The target is a DUF2845 domain-containing protein from Atopomonas hussainii.

Target sequence: MKAIPLSLTLLAGLLMASQAHAMRCGSKLVNEGDLAFEVLERCGEPKSRDIVGYTLSYDQRREFKIEEWIYGPKSGVYYILNFEGTRLHRIETRRKQ

Starting antibody Fv, with the heavy chain (HC) and light chain (LC) each numbered sequentially: VH: EVQLQQSGPELVKPGASVKMSCKASGYDISKGRLHWVKQKPGQGLEWIGYIYALIDDIKYNEKFKGKATLTSDKSSSTAYMELSSLASEDSAVYYCARSWGTLGFGYWGQGTLVTVSA VL: NIMMTQSPSSLAVSAGEKVTMSCKSSQSLLDSSSGKNYLAWYQQKPGQSPKLLIYWASNRQSGVPDRFTGSGSGTDFTLTISSVQAEDLAVYYCHQSLNGYTFGGGTKLEIK

Every structure and effect described here is a prediction, and none rests on a binding measurement.

The first trial is HC Y50→F, and the predicted effect is negative. The tyrosine in CDR-H2 hydrogen-bonds to target R94. Phenylalanine keeps the ring but has no hydroxyl and makes no lasting contact, so the missing bond is the likely cost.

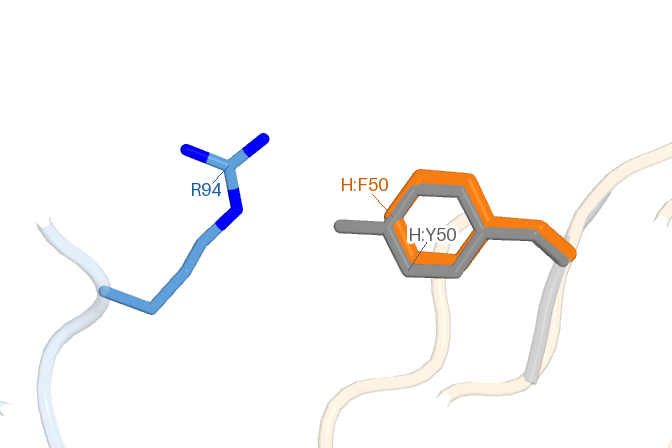
HC Y50→F beside target R94, with the old side chain in gray, the new one in orange and the target in blue. Each close-up shows one of several predicted models, with close polar atoms joined by dashes; only those that persist from model to model count as bonds in the text.

The framework mutation LC Y55→G comes out ahead in the prediction. Glycine gives up the tyrosine's hydrogen bond and packing with target T55, while LC W56 replaces HC L103 against target I66. Removing the ring may let its neighbors settle better, though the contacts do not clearly explain the gain. This design becomes the parent sequence, on which further trials build.

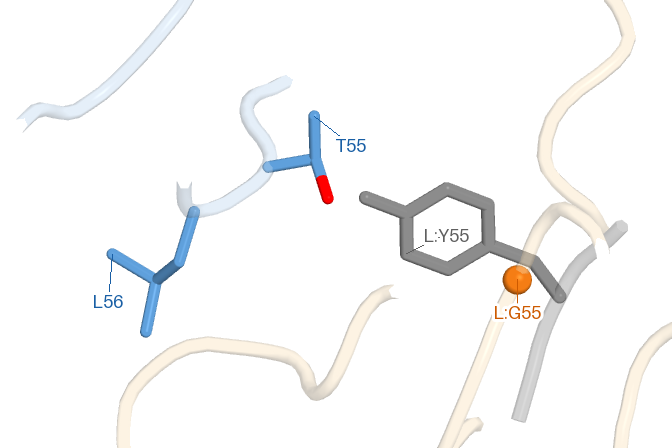
LC Y55→G with target T55 and L56.

HC G101→Y, in CDR-H3, is predicted to be very harmful. The glycine only grazes target V52, I66, E68 and N82. Tyrosine packs against target I66, N82, H89 and R90 and bonds to H89, but HC Y50 and T102 lose their hydrogen bonds, and HC Y52 leaves target I80. A large side chain here probably displaces its neighbors.

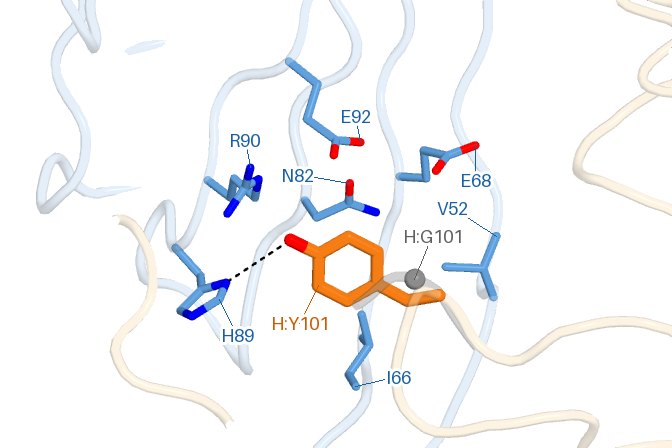
HC G101→Y among target I66, N82, H89 and R90.

For HC R98→H, the predicted effect is strongly negative. This CDR-H3 arginine forms a salt bridge with target D50 and lies against V52. Histidine, shorter and mostly uncharged, does neither. HC K31 picks up a salt bridge to target D50, apparently a poor substitute.

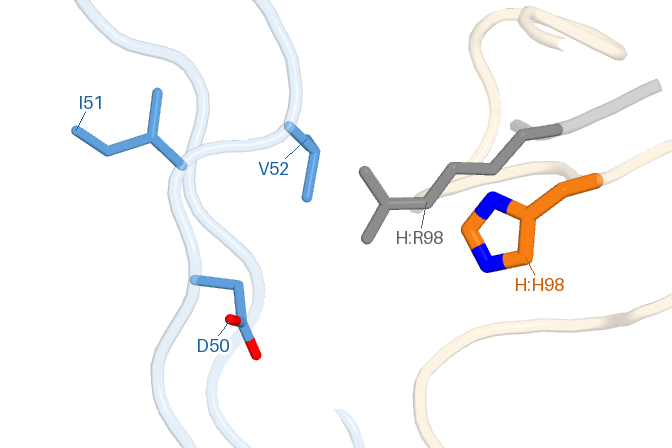
HC R98→H near target D50 and V52.

HC L54→I is predicted to be harmless. The CDR-H2 leucine rests on target K47, whereas isoleucine only brushes K47 and S48, suggesting that this packing contributes little. The parent sequence is kept.

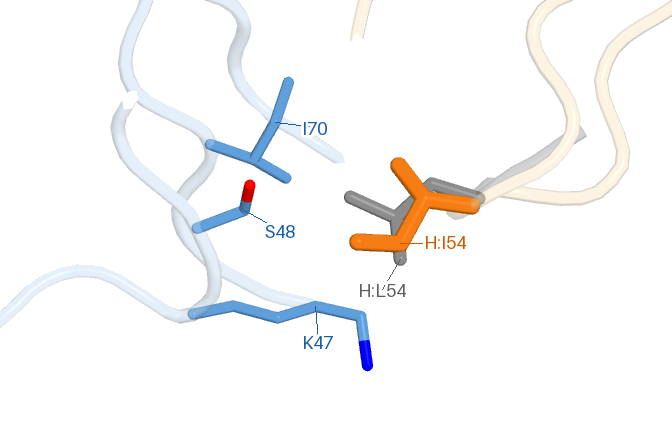
HC L54→I beside target K47 and S48.

LC Y38→L, in CDR-L1, comes out level with the parent sequence in the prediction and is not adopted. Leucine loses the ring's packing against target H89 and R90, and HC T102 and LC K36 also let go of H89. These contacts seem dispensable here.

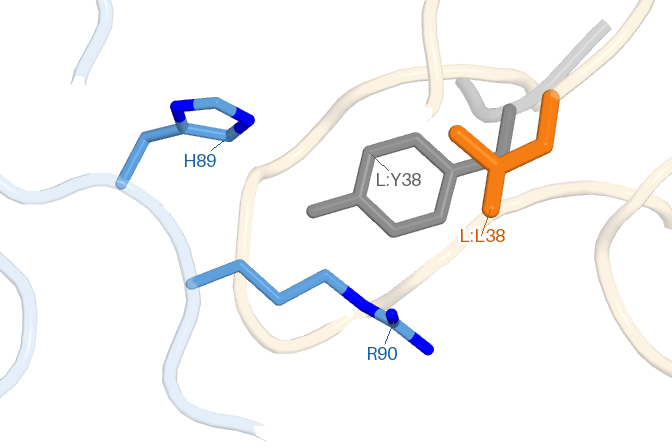
LC Y38→L with target H89 and R90.

With HC W100→F, the predicted effect is neutral, and the parent sequence stays. The CDR-H3 tryptophan covers target V52, G53 and Y54 and hydrogen-bonds to the V52 backbone. Phenylalanine still covers V52 and G53 but cannot donate that bond, which therefore looks optional.

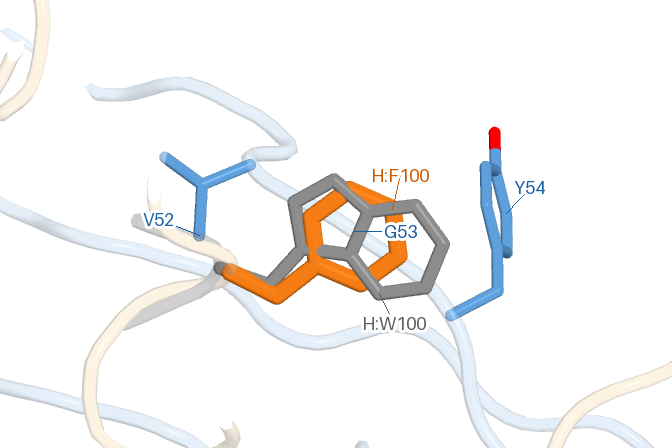
HC W100→F over target V52, G53 and Y54.

The next trial combines HC Y50→W, R98→Y and S99→M with LC S33→E, and it comes out behind in the prediction. HC W50 packs on target R94 in place of a hydrogen bond, and HC Y98 keeps target V52 but loses the salt bridge to D50. HC M99, like the serine, hardly reaches the target. LC E33 trades a hydrogen bond to target E32 for packing on H21 and E32, putting like charges together. Several of these changes could hurt, and the trial cannot separate them.

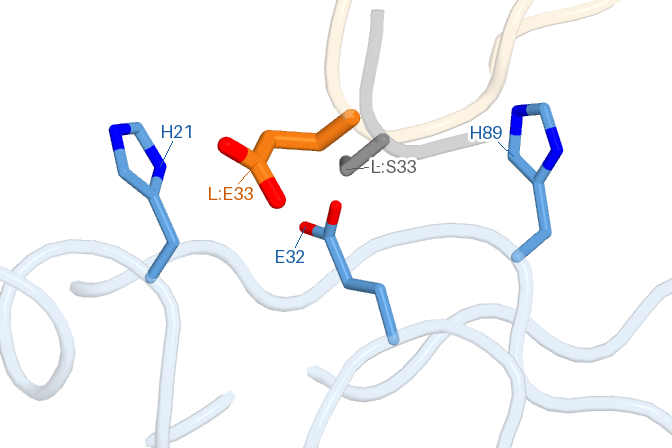
LC S33→E near target H21, E32 and H89.

Together, HC D57→I, S99→A and L103→G and LC Y38→V are predicted to be very harmful. The mutations remove the salt bridge from HC D57 to target R94, the packing of HC L103 on target T55, and the LC Y38 ring from target H89 and R90. HC S99 had little contact to lose. The complex cannot be modelled reliably, so the new contacts are unknown and no single mutation can be blamed.

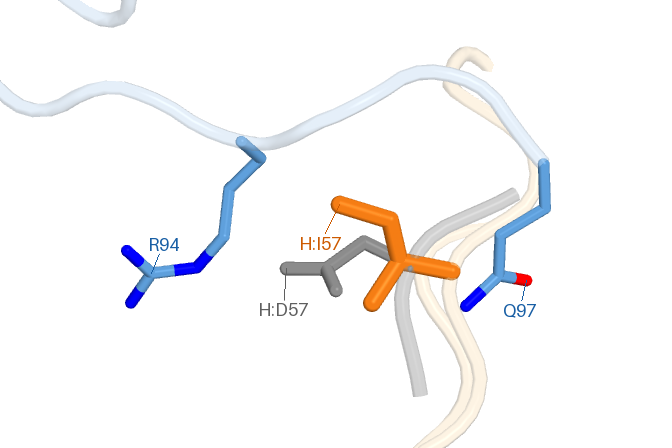
HC D57→I with target R94 and Q97.

LC D31→Y is predicted to be helpful. The aspartate in CDR-L1 sits close to target E32, another negative charge. Tyrosine hydrogen-bonds to that glutamate and packs against it and target R90, plausibly turning a repulsion into an attraction. The mutation joins LC Y55→G in the parent sequence.

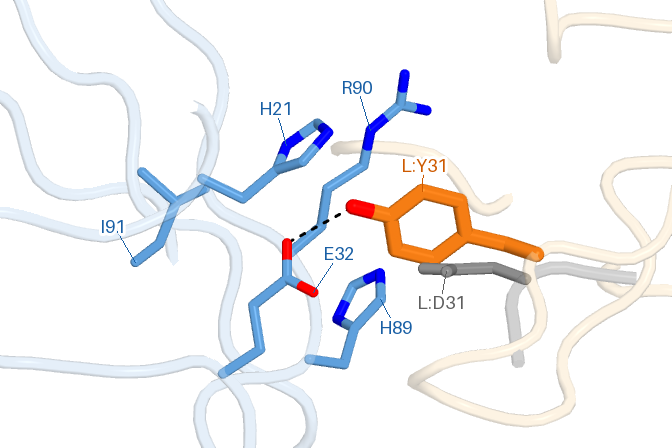
LC D31→Y near target H21, E32 and R90.

HC W100→A and F105→M, made alongside LC S34→N and K36→R, have a positive predicted effect. HC A100 gives up the tryptophan's packing and backbone bond at target V52, and HC position 105 has no persistent target contact before or after. LC N34 keeps the serine's packing on target H89 and adds a hydrogen bond to its backbone, while LC R36 preserves the lysine's salt bridge with target E84. The gain belongs to the set as a whole, and all four mutations enter the parent sequence.

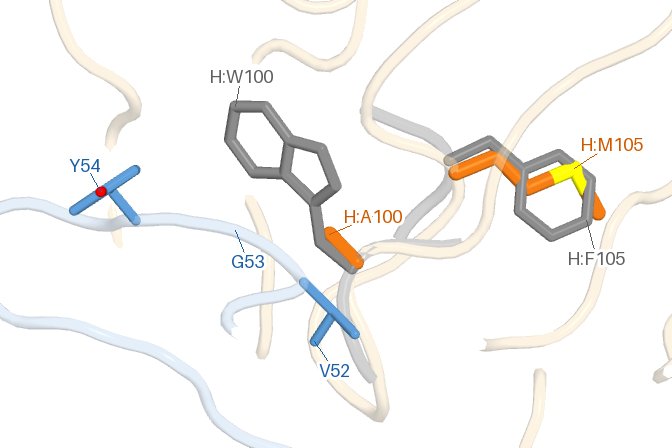
HC W100→A and F105→M with target V52, G53 and Y54.

LC N34→Q leaves the prediction about where it was and is not kept. The longer amide still packs on target H89 but misses its backbone. LC R36 and Y38 gain contacts with that histidine, which may compensate.

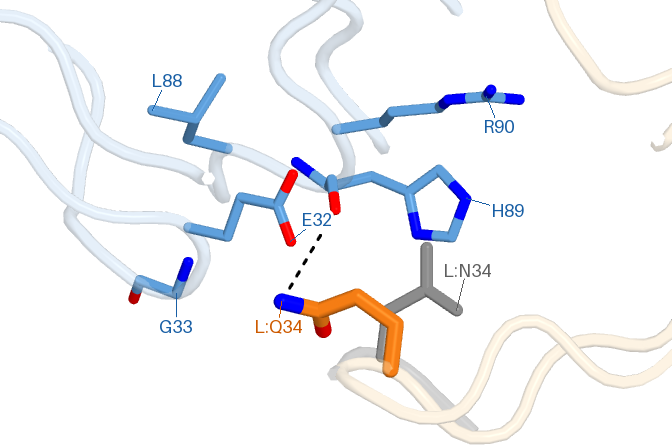
LC N34→Q beside target H89 and R90.

HC R33→N comes out behind in the prediction. This CDR-H1 arginine forms a salt bridge with target E92, although it also lies near the positive R94. Asparagine hydrogen-bonds to target R94 but loses E92, and the bridge from HC R98 to target D50 disappears too. The arginine's charge pairing seems to outweigh the nearby repulsion.

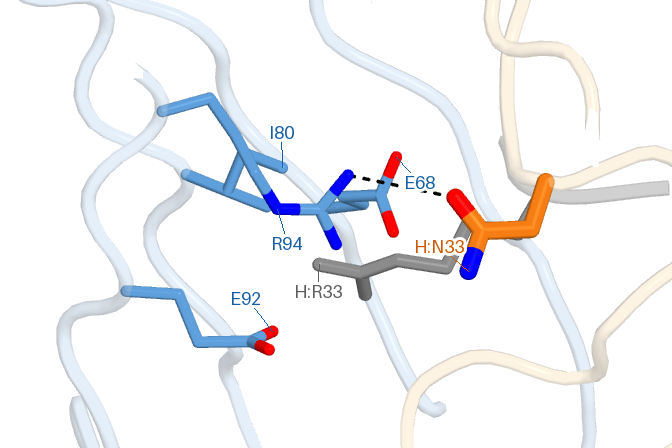
HC R33→N near target E92 and R94.

Combining HC L54→D, T102→Q and Y107→V with LC Y38→Q has a strongly negative predicted effect. HC Q102 keeps the threonine's packing on target N82, extends it to H89 and R90, and hydrogen-bonds to R90 and E92. Meanwhile, HC D54 leaves target K47, HC V107 loses a faint contact with target V52 to Y54, and LC Q38 only skims target R90, where the tyrosine had packed. New hydrogen bonds do not rescue the set, and the cause of the loss remains unresolved.

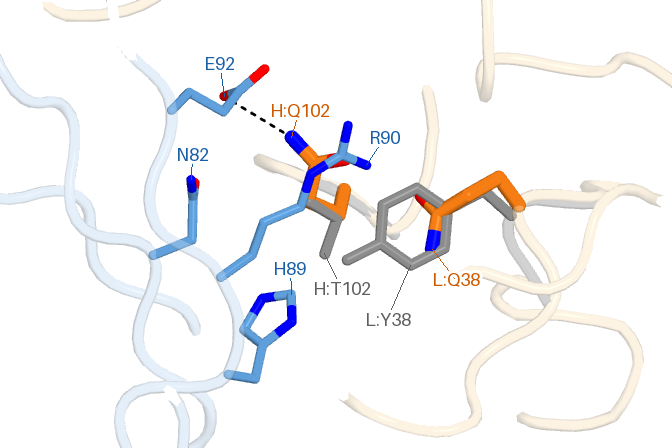
HC T102→Q and LC Y38→Q with target N82, H89, R90 and E92.

LC R36→A is predicted to be harmless, though it is not carried forward. Alanine loses the salt bridge with target E84, while HC T102 and LC N34 gain hydrogen bonds to target H89. Either the bridge is worth little or these bonds make up for it.

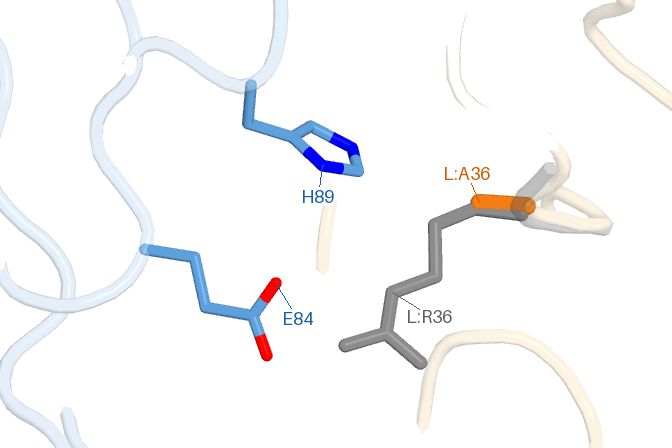
LC R36→A near target E84 and H89.

HC G101→R falls far behind the parent sequence in the prediction. Where glycine has only faint contacts, arginine forms a salt bridge with target E92 but brings its charge close to target R90 and R94. Repulsion may contribute, yet uncharged tyrosine also fared badly, which points to a need for glycine's small size or backbone flexibility.

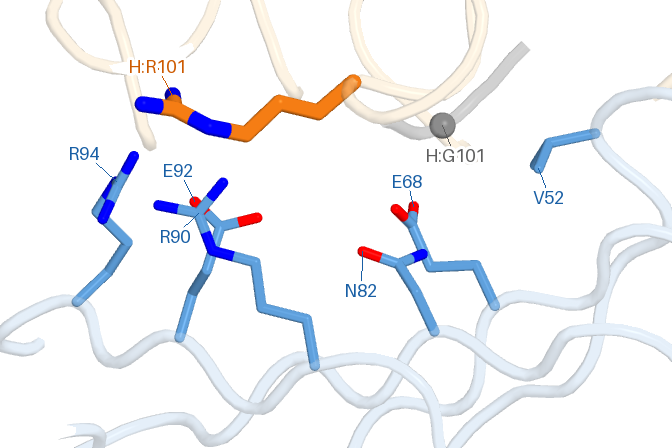
HC G101→R among target R90, E92 and R94.

The predicted effect of HC A100→V is neutral, so alanine stays. Valine packs against target V52, G53 and I66, which alanine scarcely reaches. As the comparison of tryptophan and phenylalanine also suggested, extra contact at this position seems to bring little.

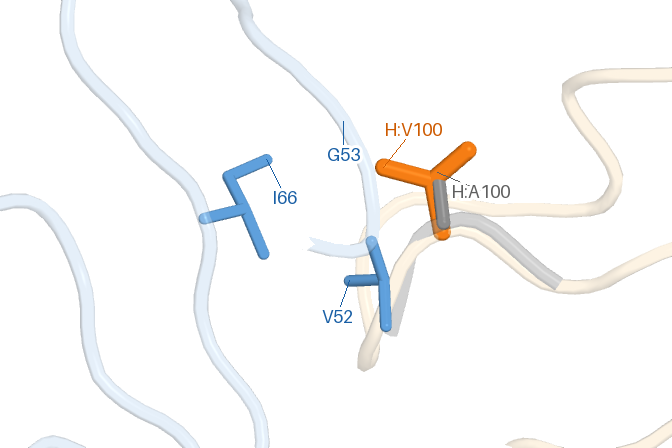
HC A100→V against target V52, G53 and I66.

HC R33→V is predicted to be very harmful. Valine loses the salt bridge with target E92 and makes no stable contact of its own. It fares worse than asparagine, perhaps because it cannot offer even a hydrogen bond to this charged patch.

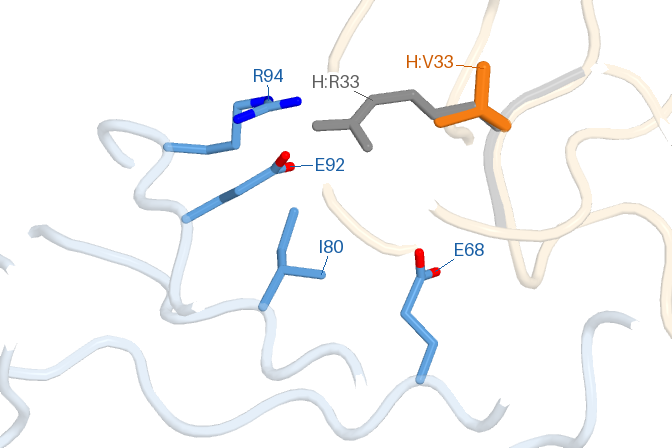
HC R33→V with target E68, I80, E92 and R94.

The best design carries HC W100→A and F105→M and LC D31→Y, S34→N, K36→R and Y55→G. It comes out far ahead of the start in the prediction, with a confidently modelled interface.

Final sequence: VH: EVQLQQSGPELVKPGASVKMSCKASGYDISKGRLHWVKQKPGQGLEWIGYIYALIDDIKYNEKFKGKATLTSDKSSSTAYMELSSLASEDSAVYYCARSAGTLGMGYWGQGTLVTVSA VL: NIMMTQSPSSLAVSAGEKVTMSCKSSQSLLYSSNGRNYLAWYQQKPGQSPKLLIGWASNRQSGVPDRFTGSGSGTDFTLTISSVQAEDLAVYYCHQSLNGYTFGGGTKLEIK

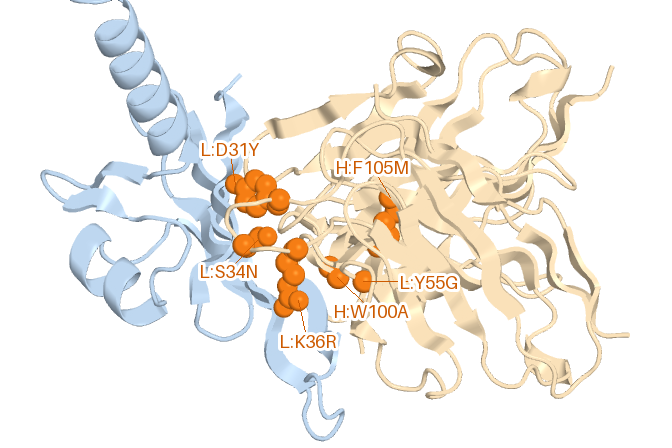
The final complex, with the target in pale blue, the binder in pale orange and the side chains that differ from the start as orange spheres.

Against this target, the predictions favor long, positive side chains facing its acidic residues: HC R33 at target E92 and HC R98 at target D50. They also favor keeping HC G101, and the hydroxyl of HC Y50, although its bond to target R94 is absent from the final model. In that model, HC D57 pairs with target R94, HC Y52 bonds to target E68, and HC Y52 and I55 cover the hydrophobic patch of target I70, Y78 and I80. None of these three binder positions was tested alone.

On the light chain, the predictions prefer an uncharged hydrogen-bonding ring at LC 31, facing target E32 and R90, and glycine over tyrosine at LC 55, beside the LC W56 that packs on target T55, F64, I66 and E84. HC 54 and 100 and LC 34, 36 and 38 each tolerate the single substitutions tried. The things to avoid are bulk at HC 101, replacing the arginines at HC 33 and 98, and acidic side chains next to target E32.